Interviewer: The site on this Pseudomonas heme-binding protein mixes nonpolar prolines and valines with charged side chains and exposed backbone. How does a 93-residue minibinder cover the greasy parts while accommodating the polar ones?

The target is: MNELLRQQPTITLRLAMQALQAALEKAEEEQVRISLVVVDPSGLPIHSAHMDRAPRPSQDIALNKALTAVGFGIATQGWQARLEKCSEGVRQGLPLQRNMALFGGGAPFLHEGQVIGAIGVSGASEAVDGHCAEAAVERVSTLLGH

The starting binder is: MAKKLNLDEPLSLKDIYIIEMILMMALQEAFDEYGLDSAPYKRAQRNVEKLLEAVEDNYNPDLPDDSDDVPKNFKEEDLETFDIPQIFSLVLN

Designer: It approaches mainly with two helices. Every structure and every effect on binding here comes from computational prediction, not measurement. Each mutant changes one binder residue in the best design so far, the incumbent, and is compared with it.

Interviewer: What does Y17->V do in the first helix?

Designer: Predicted affinity falls sharply. The tyrosine rests against the target's R56 and P57 and hydrogen-bonds to its D60. With valine, the binder has no reliable placement, perhaps because so short a side chain cannot cover that surface.

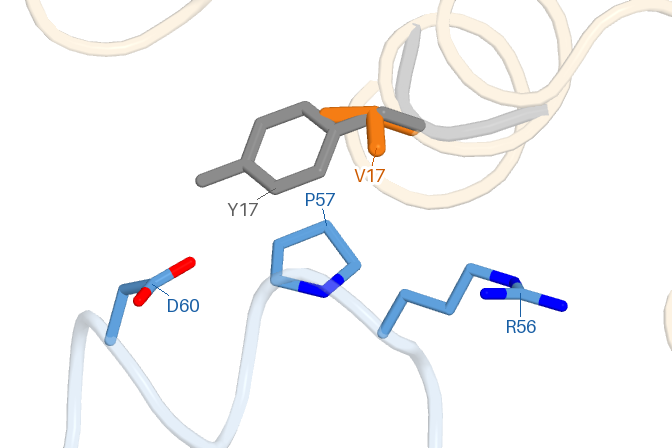
Y17->V overlaid on the earlier pose, with the old side chain gray, the new one orange, and target residues R56, P57 and D60 blue. These views use one predicted model apiece and draw its polar contacts as dashes; some don't hold up in repeat predictions, and the text doesn't count them.

Interviewer: And M24->Q, further along?

Designer: It is predicted to weaken binding greatly. Methionine lies against the target's P55, P57, S58 and I61, whereas the mutant cannot be docked with confidence. Glutamine has similar reach, but its amide probably suits this largely nonpolar patch poorly.

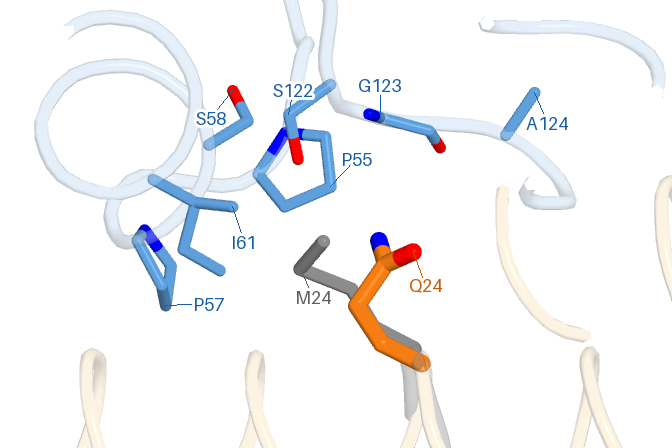
M24->Q overlaid on the earlier pose, near target P55, P57, S58 and I61.

Interviewer: What about L36->V, in the loop?

Designer: That is predicted to be harmless, without improving on the incumbent. Leucine touches the target's V128 and valine makes no lasting contact, so this interaction seems dispensable.

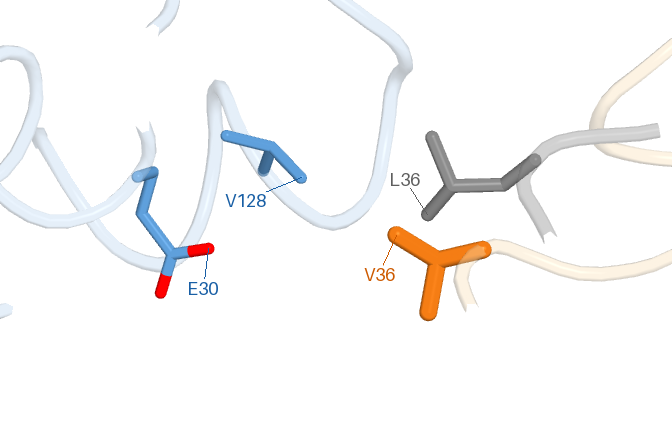
L36->V beside target E30 and V128.

Interviewer: How does F31->A fare?

Designer: Predicted affinity rises substantially, making this mutant the incumbent. Phenylalanine, on the first helix, presses against the target's S125 and A127, while alanine only grazes S125. The binder's Q28 also gains contact with target E126. Removing the ring may let the helix settle more comfortably.

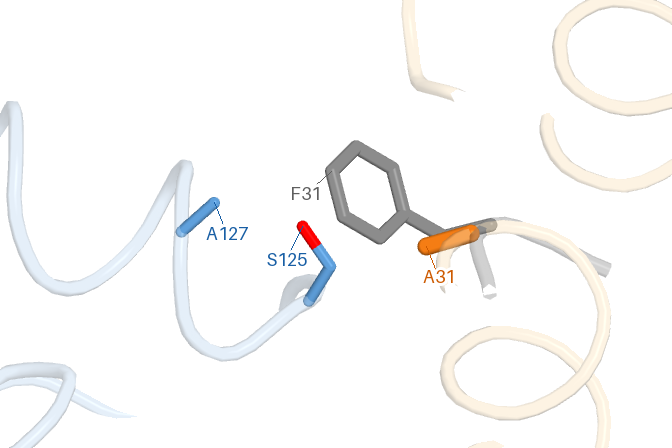
F31->A beside target S125 and A127.

Interviewer: With A31 in place, what does L52->T do in the second helix?

Designer: It underperforms badly in silico. Leucine sits against the target's P55, but threonine meets its R53 instead. Binder L13 and E56 also lose target R56, and binder M24 loses target I61, suggesting that the leucine helps position the wider interface.

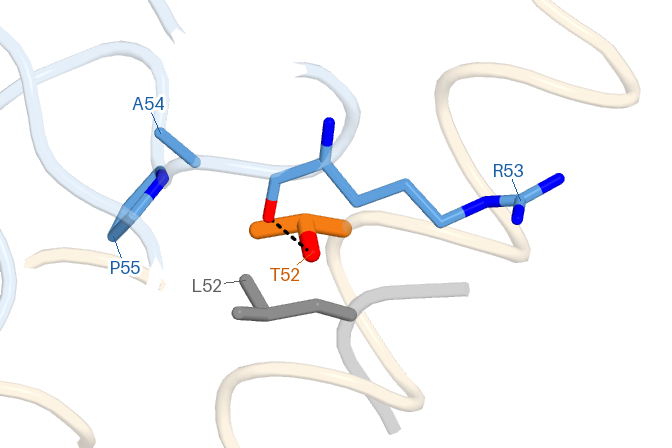
L52->T with target R53, A54 and P55.

Interviewer: And L52->Q?

Designer: Predicted affinity is again far lower. Glutamine hydrogen-bonds to the backbone of target R53, but the contact with target P55 goes, and binder M24 slips off target P57. Both polar replacements point to a need for nonpolar packing on P55.

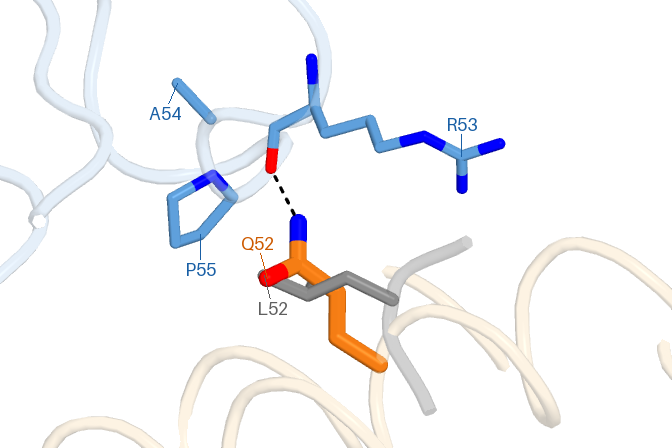
L52->Q with target R53, A54 and P55.

Interviewer: What happens with Q28->E?

Designer: Predicted affinity hardly moves, so Q28 stays. Both side chains lie against the target's E126 and hydrogen-bond to its backbone. Glutamate brings two negative charges close, and binder L27 loses target A124, but the retained hydrogen bond may matter more.

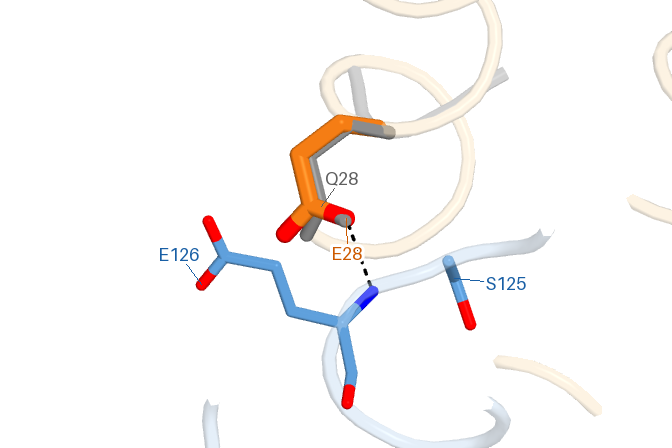
Q28->E near target S125 and E126.

Interviewer: How about I16->T?

Designer: It is predicted to be harmless, and the incumbent stands. Either residue only brushes the target's R56. Binder Q45 gains contact with target V32, while binder Y17 loses its hydrogen bond to target D60 and binder M24 leaves target I61. Neither lost contact appears essential.

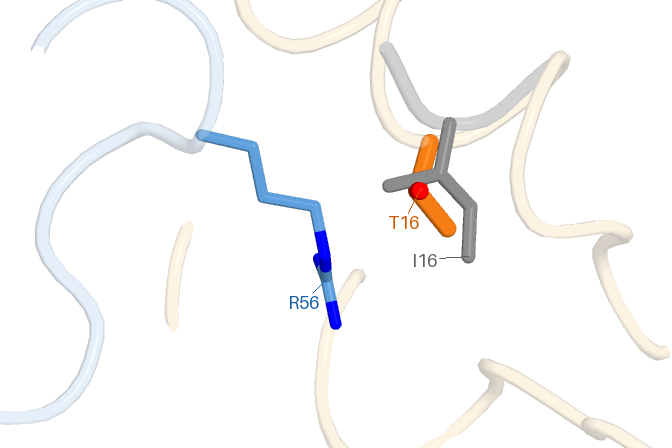
I16->T beside target R56.

Interviewer: Back in the loop, what does L36->F do?

Designer: It is predicted to weaken binding. Where leucine touches just the target's V128, phenylalanine also reaches its A127 and H131, and binder Y41 gains contact with target S125. These added contacts do not explain the decline.

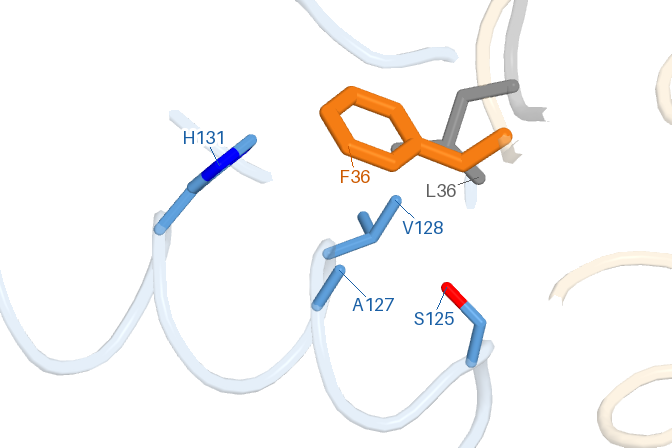
L36->F among target S125, A127, V128 and H131.

Interviewer: And D57->Y, on the second helix?

Designer: Predicted affinity is about the same, and D57 remains. Aspartate forms a salt bridge with the target's R53, while tyrosine finds no stable partner. Binder L13 and Q28 also lose packing against target R56 and E126, respectively. The bridge may be worth little, as is common when water competes for the charges.

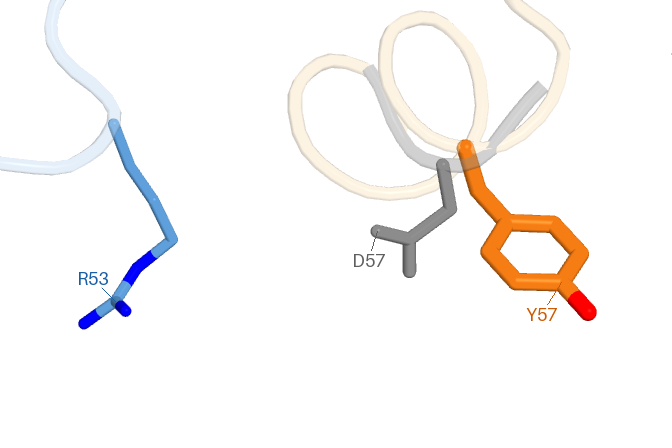
D57->Y beside target R53.

Interviewer: What comes of Y17->R?

Designer: The change is predicted to be very harmful. Arginine could in principle pair with the target's D60, yet no dependable binding arrangement emerges. It gives up the ring that covers target R56 and P57, and may also repel R56.

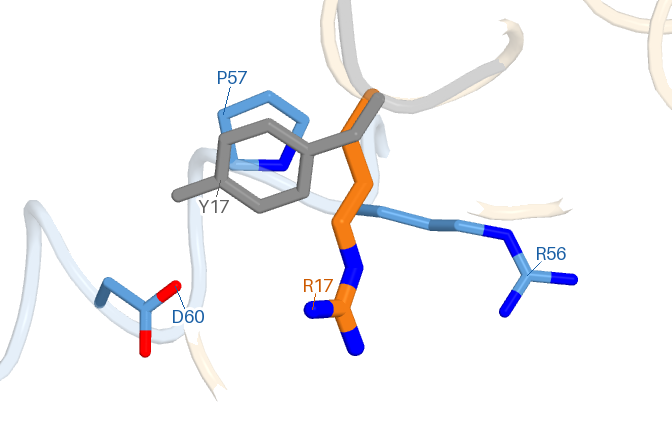
Y17->R overlaid on the earlier pose, near target R56, P57 and D60.

Interviewer: What about E20->V, a helical turn away?

Designer: Predicted affinity falls steeply. Glutamate fits against the target's P55 and P57 and hydrogen-bonds to the backbone of R56 between them. Valine leaves the binder's position uncertain, plausibly because it has neither the reach nor a hydrogen-bond acceptor on its side chain.

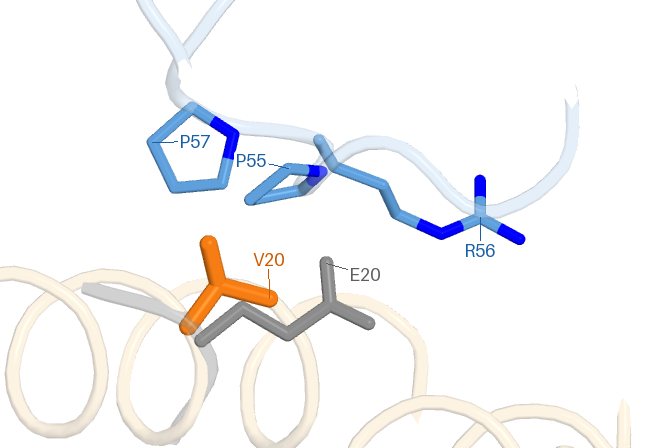
E20->V overlaid on the earlier pose, near target P55, R56 and P57.

Interviewer: And Y17->K?

Designer: This mutant underperforms by a wide margin in silico, with no trustworthy pose to inspect. Valine, arginine and lysine all lack tyrosine's flat ring, so lost packing on target R56 and P57 is the likeliest shared cause.

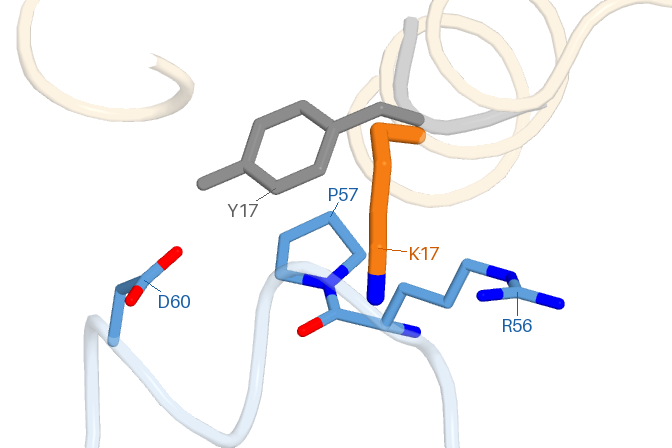
Y17->K overlaid on the earlier pose, near target R56, P57 and D60.

Interviewer: What does E49->N do in the second helix?

Designer: It is predicted to strengthen binding greatly, and joins A31 in the incumbent. Glutamate only skims the target's Q31 and V32, whereas asparagine hydrogen-bonds to the backbone of that Q31. Binder Q45 trades its own bond there for packing on target V32, and binder Y41 gains packing and a hydrogen bond with target S125. Meanwhile binder Y17 loses its bond to target D60, and binder M24 leaves target I61. The shorter, neutral amide may fit this target loop better and help seat the helix.

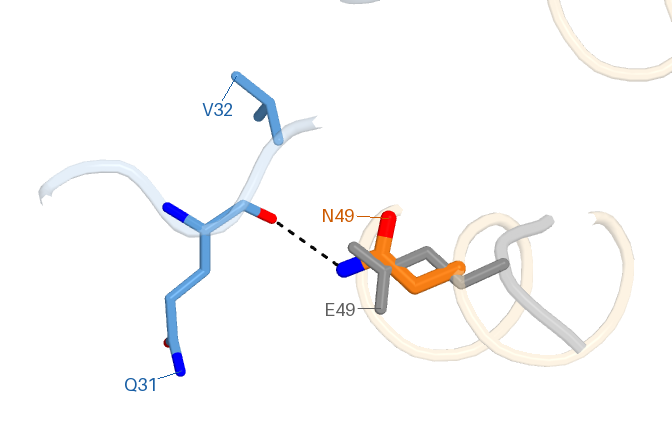
E49->N beside target Q31 and V32.

Interviewer: On that background, how does L36->N fare?

Designer: Predicted affinity holds level, so leucine stays. Packing on the target's V128 gives way to a hydrogen bond with its S125, suggesting that this position need not be nonpolar.

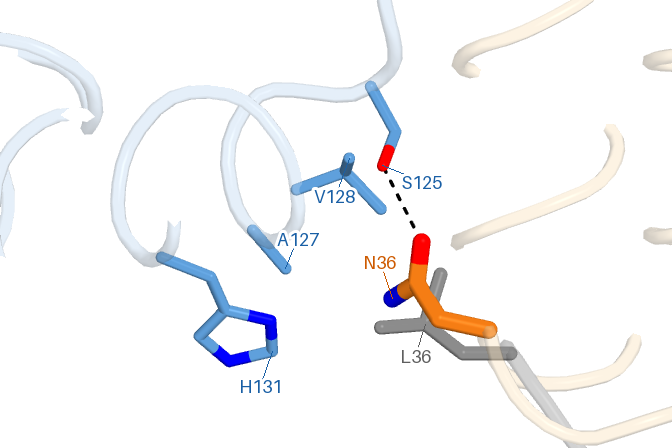
L36->N among target S125, A127, V128 and H131.

Interviewer: And M24->Y?

Designer: Predicted affinity is much lower. In this incumbent, methionine touches the target's P55, P57 and G123. Tyrosine keeps G123, reaches target I61 and hydrogen-bonds to target S122, but abandons both prolines. Together with the glutamine mutant, this suggests a preference for a flexible, nonpolar chain.

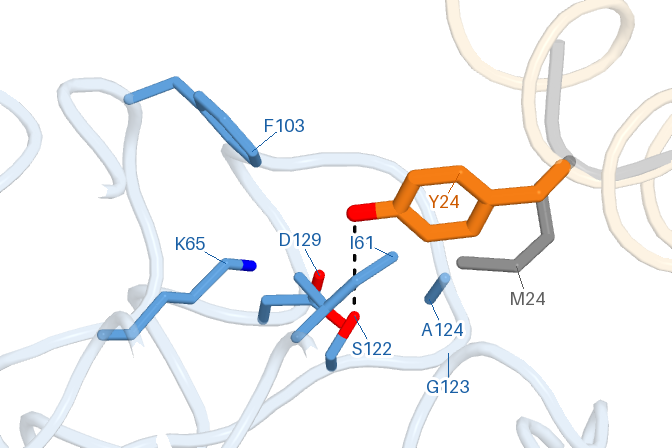
M24->Y near target I61, S122 and G123.

Interviewer: Which design comes out best overall?

Designer: The one carrying F31->A and E49->N, which far outperforms the start in silico and has a confidently modelled interface.

Its sequence is: MAKKLNLDEPLSLKDIYIIEMILMMALQEAADEYGLDSAPYKRAQRNVNKLLEAVEDNYNPDLPDDSDDVPKNFKEEDLETFDIPQIFSLVLN

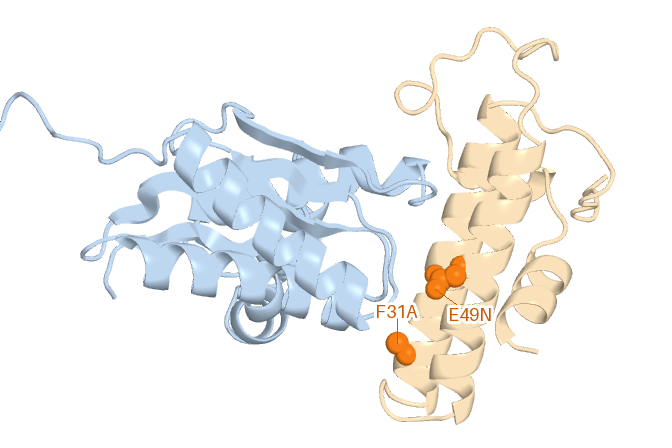
The whole final complex, with the target pale blue, the binder pale orange, and the changed side chains A31 and N49 as orange spheres.

Interviewer: So what does this target want from a binder?

Designer: The predictions favor a close fit around the target's P55, R56 and P57, carried by four binder positions: an aromatic ring at 17, a glutamate reaching the backbone at 20, a flexible nonpolar chain at 24, and leucine at 52. Around that core, they favor a small residue at binder position 31 and a short amide at 49 that bonds to the target's backbone. Binder positions 16, 28 and 57 tolerate the replacements tried, and 36 accepts valine or asparagine.

They argue against valine or positive charge at 17, valine at 20, glutamine or tyrosine at 24, polar residues at 52, and phenylalanine at 31 or 36. In these models, a new hydrogen bond does not make up for uncovering the target's prolines.